Target, a bacterial KTSC domain-containing protein: MERYKNTGGNSGISFFETGTDYILVKFSDTARPYKYSYQKAGCCHVEKMKALARKGSGLNTYINQYVKDLYD

Starting nanobody: QVQLAETGGGLVQPGGARTLSCAASESLSDKYIMGWYRQAPGKPRELVAEIAKDTGSSYGDSLKGRFTISRDNAANTVNLQMNNLAPEDTALYYCNALDFWTGNYKLYWGQGTQVTVSS

Here is the predicted structure of the unmutated complex.
């Protein structure tokens, strides 16, 4: 797993882990992580989320706007 | 499977300090995100602090500066130093350990330790 840099300073995400067809996201206010997979969220969303996660900004906003309920 | 046990709770006066300790039943490895959470009566559980090896620590809003999380690898514990305690810090404090691997996770909780701040 990797720490989310949170360069925007207002993100609710602390850690993430990526795999070939998924991203796991740990939100700061929730103890369990959430998995977003190709099968459930689609590859385009998952790959965009990986890019935002590595960048360290925009991931929480993206999740809320596009994939809010598309976790496994 | 990791078992976690919190100690260090109790009654403390306003302005006081206290250290909570979370002992693990097996060696804490690089893969765990260790955390402290608290729940006051009638409120939702909230993050106090979390720590991971090599990535450092983070704190819940408004708690930074008063609370410090640290890992003691020799003692196999994760500690929470709390300073300048106030009645609003009264809560049941829980330790947890979170492990991510290959598209999965395991989350372990302790039983909790009560901290009560009163005059």
């Amino acid at each position: 797993m990797e720490r989310y840099k949170n360069t925007g300073g207002n993100s609710g995400i602390s850690f993430f882990e990526t795999g070939t067809d998924y991203i796991l996201v740990k939100f700061s206010d929730t103890a369990r992580p959430y998995k977003y997979s190709y099968q459930k969220a689609g590859c385009c969303h998952v790959e965009k989320m990986k890019a935002l996660a590595r960048k360290g900004s925009g991931l929480n906003t993206y999740i809320n706007q596009y994939v809010k309920d598309l976790y496994d | 499977q990791v078992q976690l046990a919190e100690t260090g709770g109790g009654l403390v006066q306003p302005g006081g300090a206290r250290t909570l300790s979370c002992a693990a039943s097996e060696s804490l490895s690089d893969k765990y995100i260790m955390g402290w959470y608290r729940q006051a009566p009638g409120k939702p559980r909230e993050l106090v602090a979390e720590i991971a090896k090599d990535t450092g620590s983070s704190y819940g809003d408004s708690l930074k500066g008063r609370f410090t999380i640290s890992r003691d690898n020799a003692a196999n514990t994760v500690n929470l130093q709390m300073n300048n305690l106030a009645p609003e810090d009264t809560a049941l404090y829980y330790c947890n350990a979170l492990d991510f691997w290959t598209g999965n996770y395991k989350l372990y909780w302790g039983q909790g330790t009560q901290v009560t701040v009163s005059s």

The site spans target strands bearing S14, F15, E17, Y22, L24, K26 and K35, plus loops that include M1 to R3 and A31 to P33. The nanobody meets it with its three binding loops (CDR1 to CDR3) and part of its framework. Numbering is sequential along each chain.

Structures and outcomes alike are computed, and no experiment backs them. Each step edits the working design, the best so far, and is carried forward only where stated.

## Step 1

Problem: What does G103S do in CDR3?

Solution: Predicted affinity decreases. The glycine backbone hydrogen-bonds to target Y22 and K35. Serine may disturb that arrangement in this version of the loop, but the variant cannot be placed reliably.

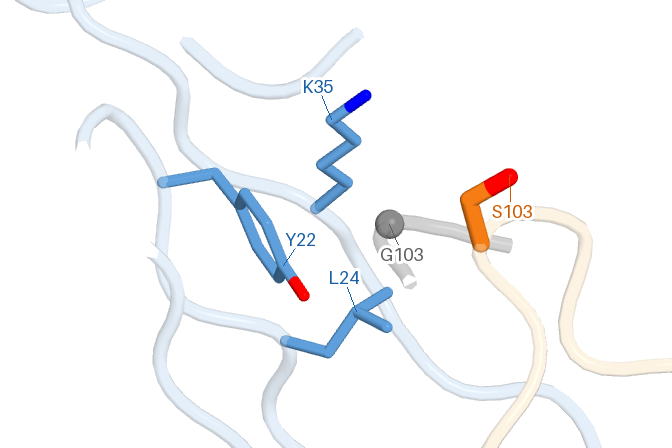
G103S overlaid on the earlier pose, with the old residue gray, the new orange, and target Y22, L24 and K35 blue. Dashes in these pictures mark polar contacts in a single prediction; the description keeps to bonds found in a majority of the models.

## Step 2

Problem: How does the CDR3 pair F100L/G103R fare?

Solution: It comes out behind in the prediction. Binder F100 rests against target M1, E17, K26 and P33. Leucine offers less surface and arginine adds bulk and charge, but with the pose uncertain, neither can be singled out.

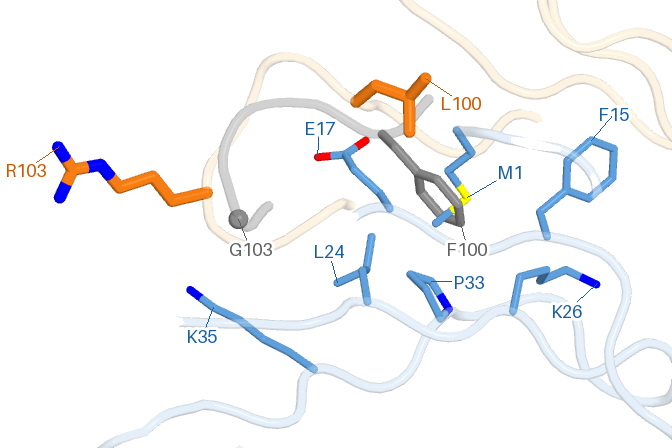
F100L/G103R near target M1, E17, K26 and K35.

## Step 3

Problem: What about F100Q alone?

Solution: Predicted affinity is lower. No dependable pose emerges, but a polar amide plausibly suits the nonpolar side chains of target M1 and P33 less than a phenyl ring does.

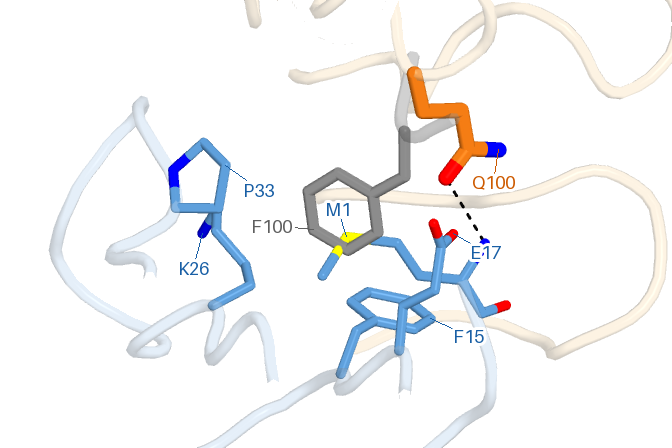
F100Q among target M1, E17, K26 and P33.

## Step 4

Problem: What follows from T55F/S57D/L107F, across CDR2 and CDR3?

Solution: Predicted affinity decreases. Beforehand, the backbone of binder T55 bonds to target R3, binder S57 grazes that arginine, and binder L107 lies against target A31 and R32. The larger rings may fit poorly, though their placement is unresolved.

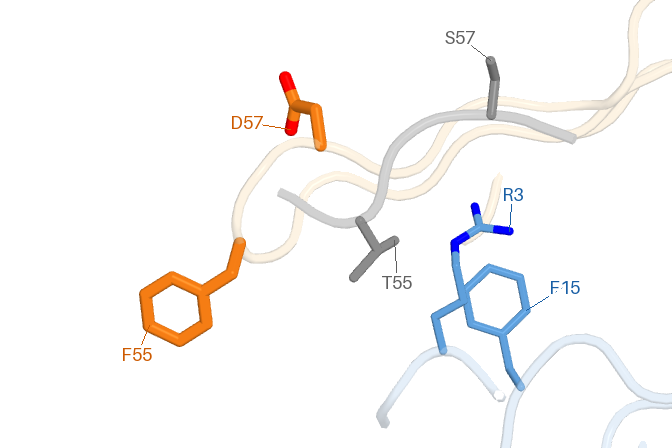
T55F/S57D overlaid on the earlier pose by target R3 and F15.

## Step 5

Problem: Does K31Y/E50K, in CDR1 and CDR2, help or hurt?

Solution: The pair comes out behind in the prediction. Binder K31 only brushes the target, whereas binder E50 hydrogen-bonds to target S14 and forms a salt bridge with target K26. Reversing that charge could cause repulsion, although the new pose is unreliable.

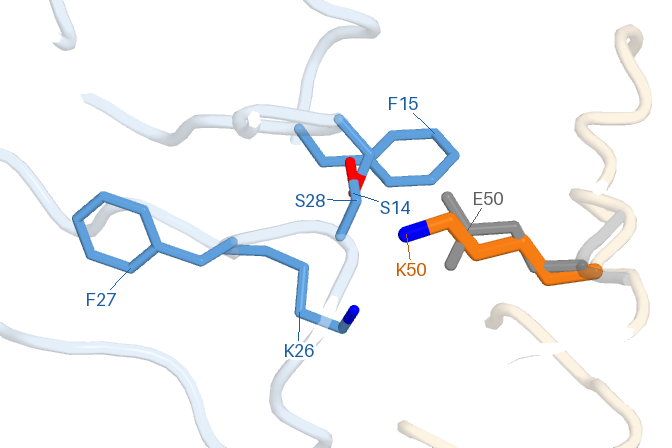
E50K overlaid on the earlier pose by target S14, F15 and K26.

## Step 6

Problem: Where does E50I/G56V/Y105L, in CDR2 and CDR3, land?

Solution: Predicted affinity is about the same. Isoleucine trades the glutamate's polar bonds for packing against target F15, and valine stays peripheral. Leucine leaves target R32 for L24 while keeping P33, and backbone bonds from binder T102 and G103 vanish. New nonpolar contact may offset the polar losses.

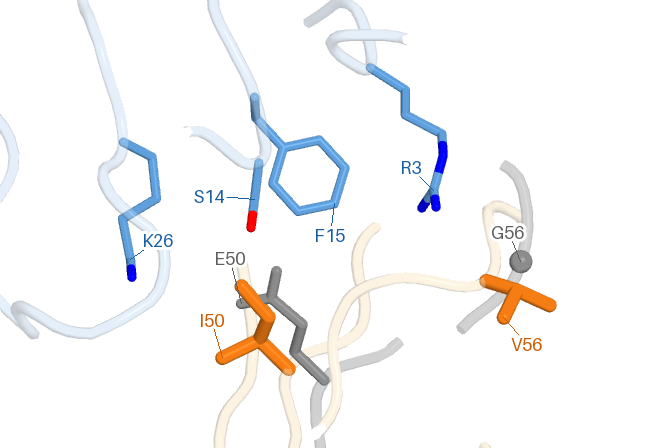
E50I/G56V with target R3, S14, F15 and K26.

## Step 7

Problem: What happens when W101R/L107R puts arginines in CDR3?

Solution: Predicted affinity is lower. Binder W101 hardly reaches target E17, while binder L107 lies against target A31 and R32. A positive charge beside that arginine may be unwelcome, but there is no trustworthy pose to check.

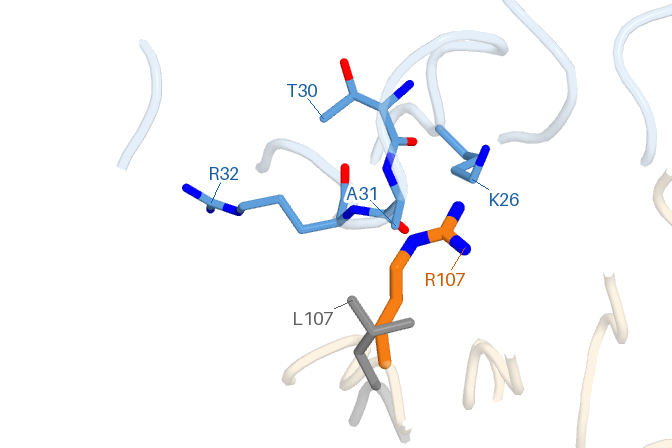
L107R overlaid on the earlier pose by target A31 and R32.

## Step 8

Problem: What comes of removing a CDR3 side chain with T102G?

Solution: Predicted affinity increases, and T102G joins the working design. The bond to target E17 survives because it uses the binder's backbone, while binder F100 loses touch with target P33. These contacts do not explain the gain; glycine may let the loop bend more comfortably.

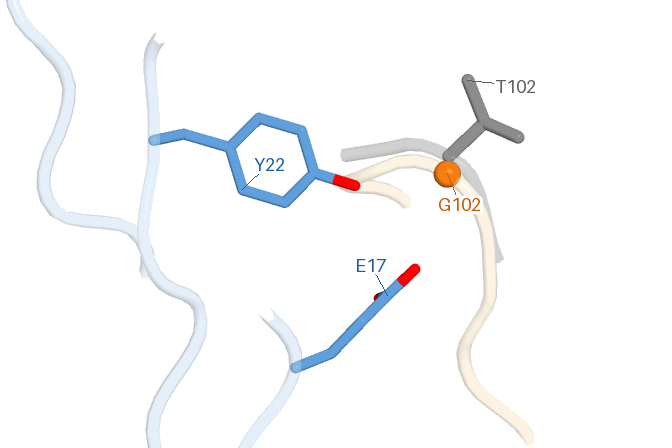
T102G beside target E17 and Y22.

## Step 9

Problem: How does this loop take F100R/G103I?

Solution: The variant comes out far behind in the prediction. In the working design, F100 touches target M1, E17 and L24, and the G103 backbone bonds to target Y22. Burying a charge or crowding the loop could be costly, though the new geometry is uncertain.

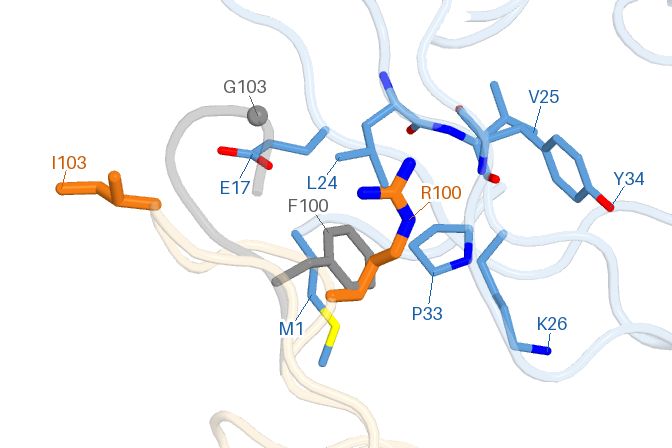
F100R/G103I overlaid on the earlier pose by target M1, E17 and L24.

## Step 10

Problem: What do the CDR3 rings of F100Y/G103H/Y105F bring?

Solution: Predicted affinity decreases. Tyrosine adds hydrogen bonds to target E17 and the M1 backbone, and phenylalanine stays against target R32 and P33. Histidine meets target K35 but gives up the backbone bond to Y22, and binder L98 leaves target K26. Those losses may outweigh the additions.

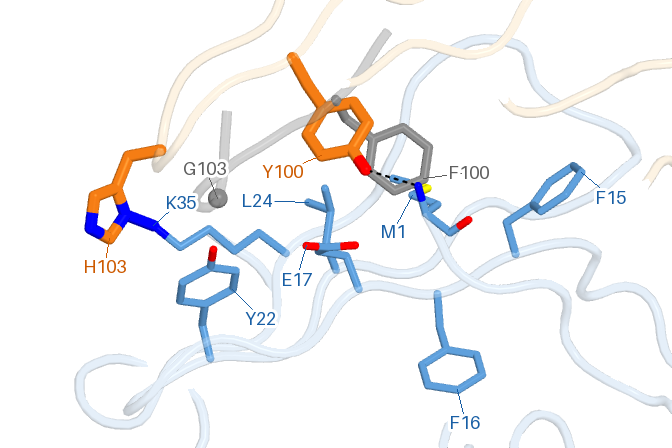
F100Y/G103H with target M1, E17, Y22 and K35.

## Step 11

Problem: What is the effect of Y32N/S58Y, in CDR1 and CDR2?

Solution: Predicted affinity is much higher, and both edits are kept. Where serine had no lasting contact, binder Y58 lies against target R3, S14 and S28 and hydrogen-bonds to N10. Binder position 32 goes from grazing target M1 to no stable contact. Binder K31 also gains a salt bridge to target E17, and binder Y37 a bond to target K26. The new tyrosine's reach is a plausible cause, but neither edit is tested alone.

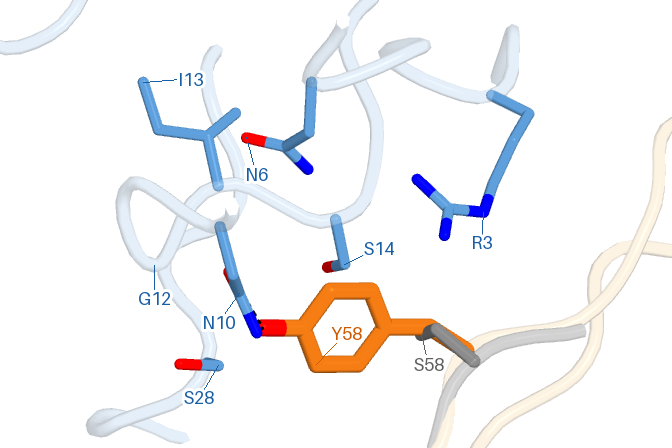
S58Y near target R3, N10, S14 and S28, with the old binder overlaid on the new pose.

## Step 12

Problem: How do tyrosines fare in CDR2 and CDR3, with G56Y/L107Y?

Solution: Predicted affinity decreases sharply. Binder Y56 reaches target R3 and F15, while position 107 shifts from target A31 to R32. Binder Y58 gains backbone partners but loses target N10, and binder S57 loses its bond to target R3. The added bulk seems to displace useful contacts.

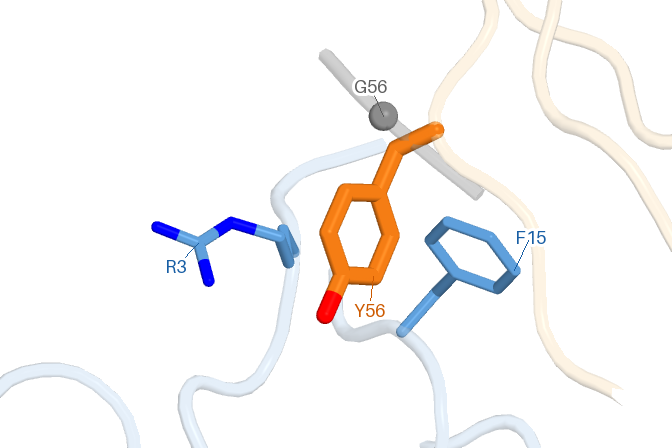
G56Y beside target R3 and F15.

## Step 13

Problem: What does I33L/F100I/G103S do across CDR1 and CDR3?

Solution: It comes out ahead in the prediction and becomes the working design. Leucine retains target M1 and F15; isoleucine retains target M1 and L24 but not P33. Serine keeps the backbone bond to target Y22, nestles against Y22 and K35, and hydrogen-bonds to that lysine. G103S alone fell behind in step 1, so its value probably depends on the surrounding edits.

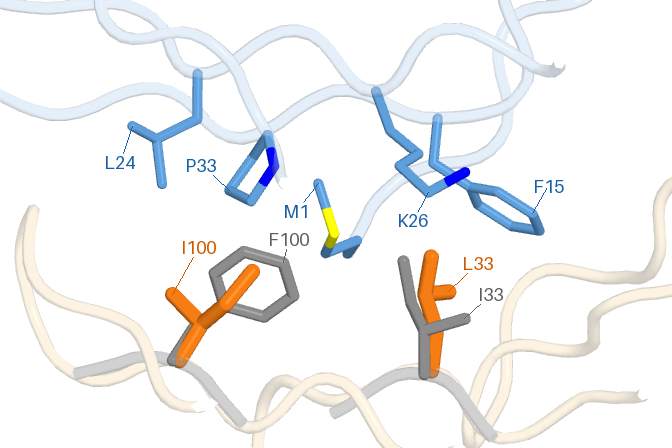
I33L/F100I with target M1, F15 and L24.

## Step 14

Problem: Which way does K31F/Y105W, in the same loops, go?

Solution: Predicted affinity is lower. Tryptophan covers target R32 and P33 as tyrosine did, but phenylalanine forfeits the salt bridge to target E17. That loss may contribute, as may the broken backbone bond from binder S103 to target Y22.

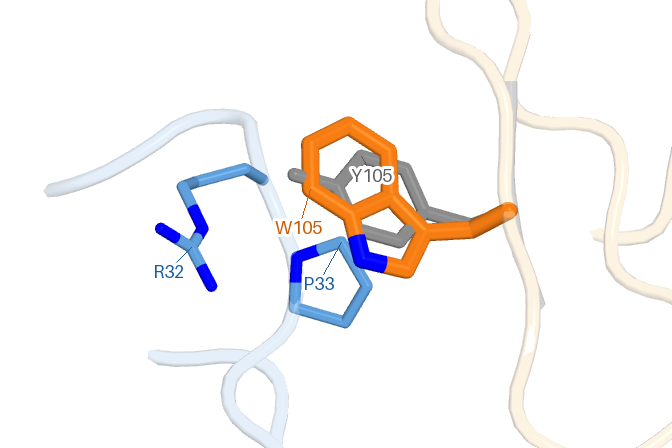
Y105W beside target R32 and P33.

## Step 15

Problem: What does S57R change in CDR2?

Solution: Predicted affinity holds roughly level, so serine stays. The bond to target R3 uses the binder's backbone and persists, which may explain the tolerance, even though binder T55 loses contacts with target M1 to R3.

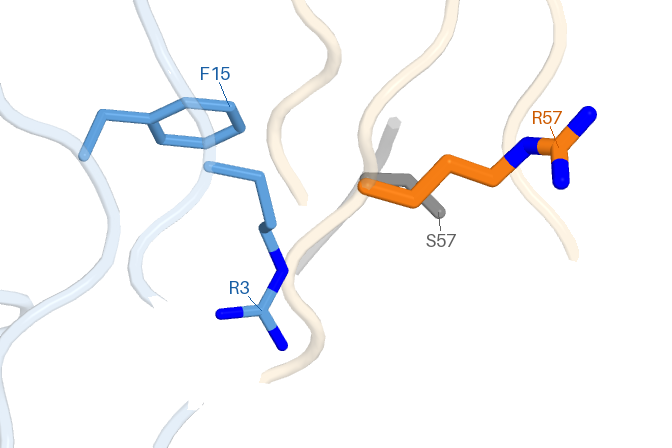
S57R near target R3 and F15.

## Step 16

Problem: How does L33S/G102D/S103V, in CDR1 and CDR3, compare?

Solution: It comes out far behind in the prediction. Small, polar S33 on the binder scarcely reaches target M1 and F15. Aspartate preserves its backbone bond to target Y22, but valine loses the bonds to target Y22 and K35. Lost packing and lost hydrogen bonds may both matter.

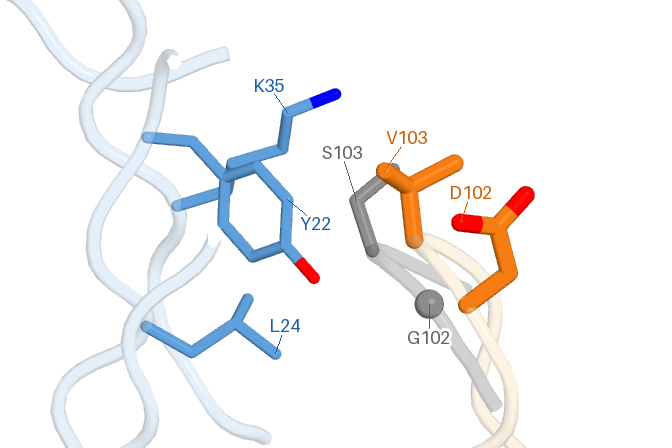
G102D/S103V with target Y22, L24 and K35.

## Step 17

Problem: What about the CDR2 neighbours G56I/S57K?

Solution: Predicted affinity decreases. Isoleucine now leans on target R3, and lysine keeps the backbone bond to it. Binder T55 loses its hold on target M1 to R3, but that also happens in step 15 without evident cost, so the contacts leave this result unexplained.

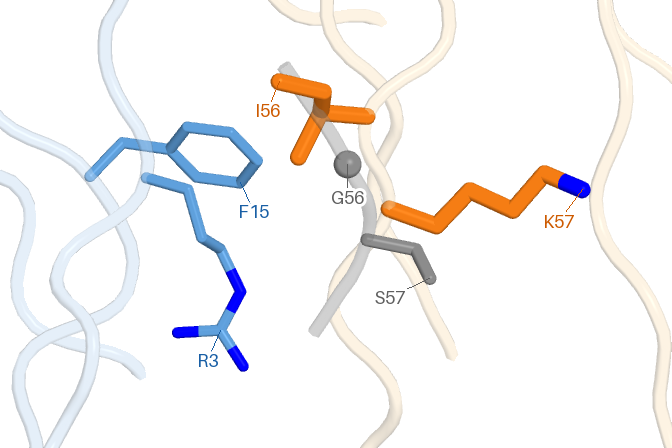
G56I/S57K near target R3 and F15.

## Step 18

Problem: What results from E50S/L107Y, in CDR2 and CDR3?

Solution: Predicted affinity is much lower. Serine loses the glutamate's bonds to target S14 and K26. Binder positions 107 and 37 stop packing against target A31, and binder Y58 and D61 release target N10. Either edit could drive this broad disturbance.

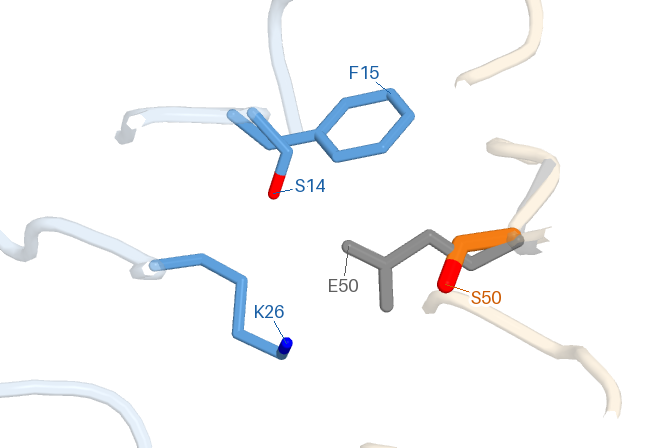
E50S with target S14, F15 and K26.

## Step 19

Problem: What does E50Y do by itself in CDR2?

Solution: Predicted affinity decreases greatly. Tyrosine hydrogen-bonds to target K26, but the salt bridge and the contacts with target S14 and F15 are gone. Glutamate appears to suit this spot in both charge and shape, though step 6 suggests that its loss can be offset.

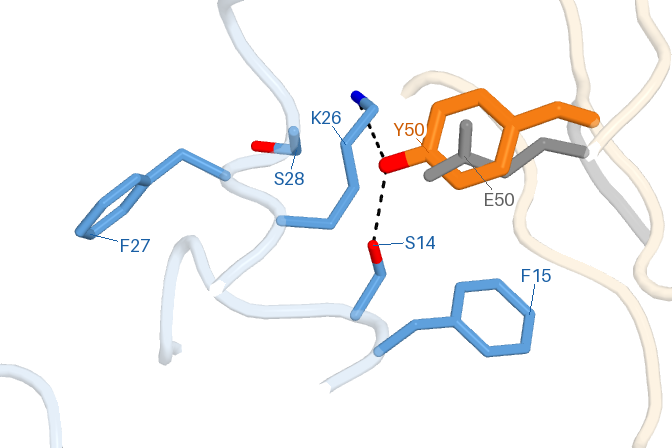
E50Y among target S14, F15, K26 and S28.

## What this target wants

The best design carries Y32N/I33L/S58Y/F100I/T102G/G103S. Its predicted affinity is much higher than that of the start, and its interface is modelled with confidence.

Final sequence: QVQLAETGGGLVQPGGARTLSCAASESLSDKNLMGWYRQAPGKPRELVAEIAKDTGSYYGDSLKGRFTISRDNAANTVNLQMNNLAPEDTALYYCNALDIWGSNYKLYWGQGTQVTVSS

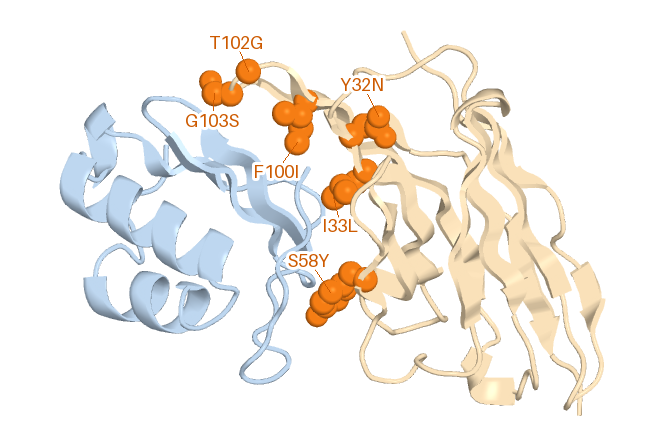
The final complex, with the target pale blue, the binder pale orange and the changed side chains as orange spheres.

The predictions favor nonpolar side chains at binder positions 33 and 100, covering target M1, F15 and L24, alongside complementary charges: binder E50 for target K26, and binder K31 for target E17. They also favor designs with tyrosine at 58, which offers a broad ring and a hydrogen-bonding group to the patch at target N10, S14 and S28.

In CDR3, the preferred combination has flexible G102 and small, polar S103 against target Y22 and K35. Binder Y105 and L107, supported by Y37, L98 and W109, supply aromatic and aliphatic surface for target A31 to P33.

The predictions discourage glutamine at binder position 100 and tyrosine at 50. On the weaker evidence of combined edits, they also discourage arginine at 100, serine at 33, serine or lysine at 50, bulky residues at 56, and rings or arginine at 107.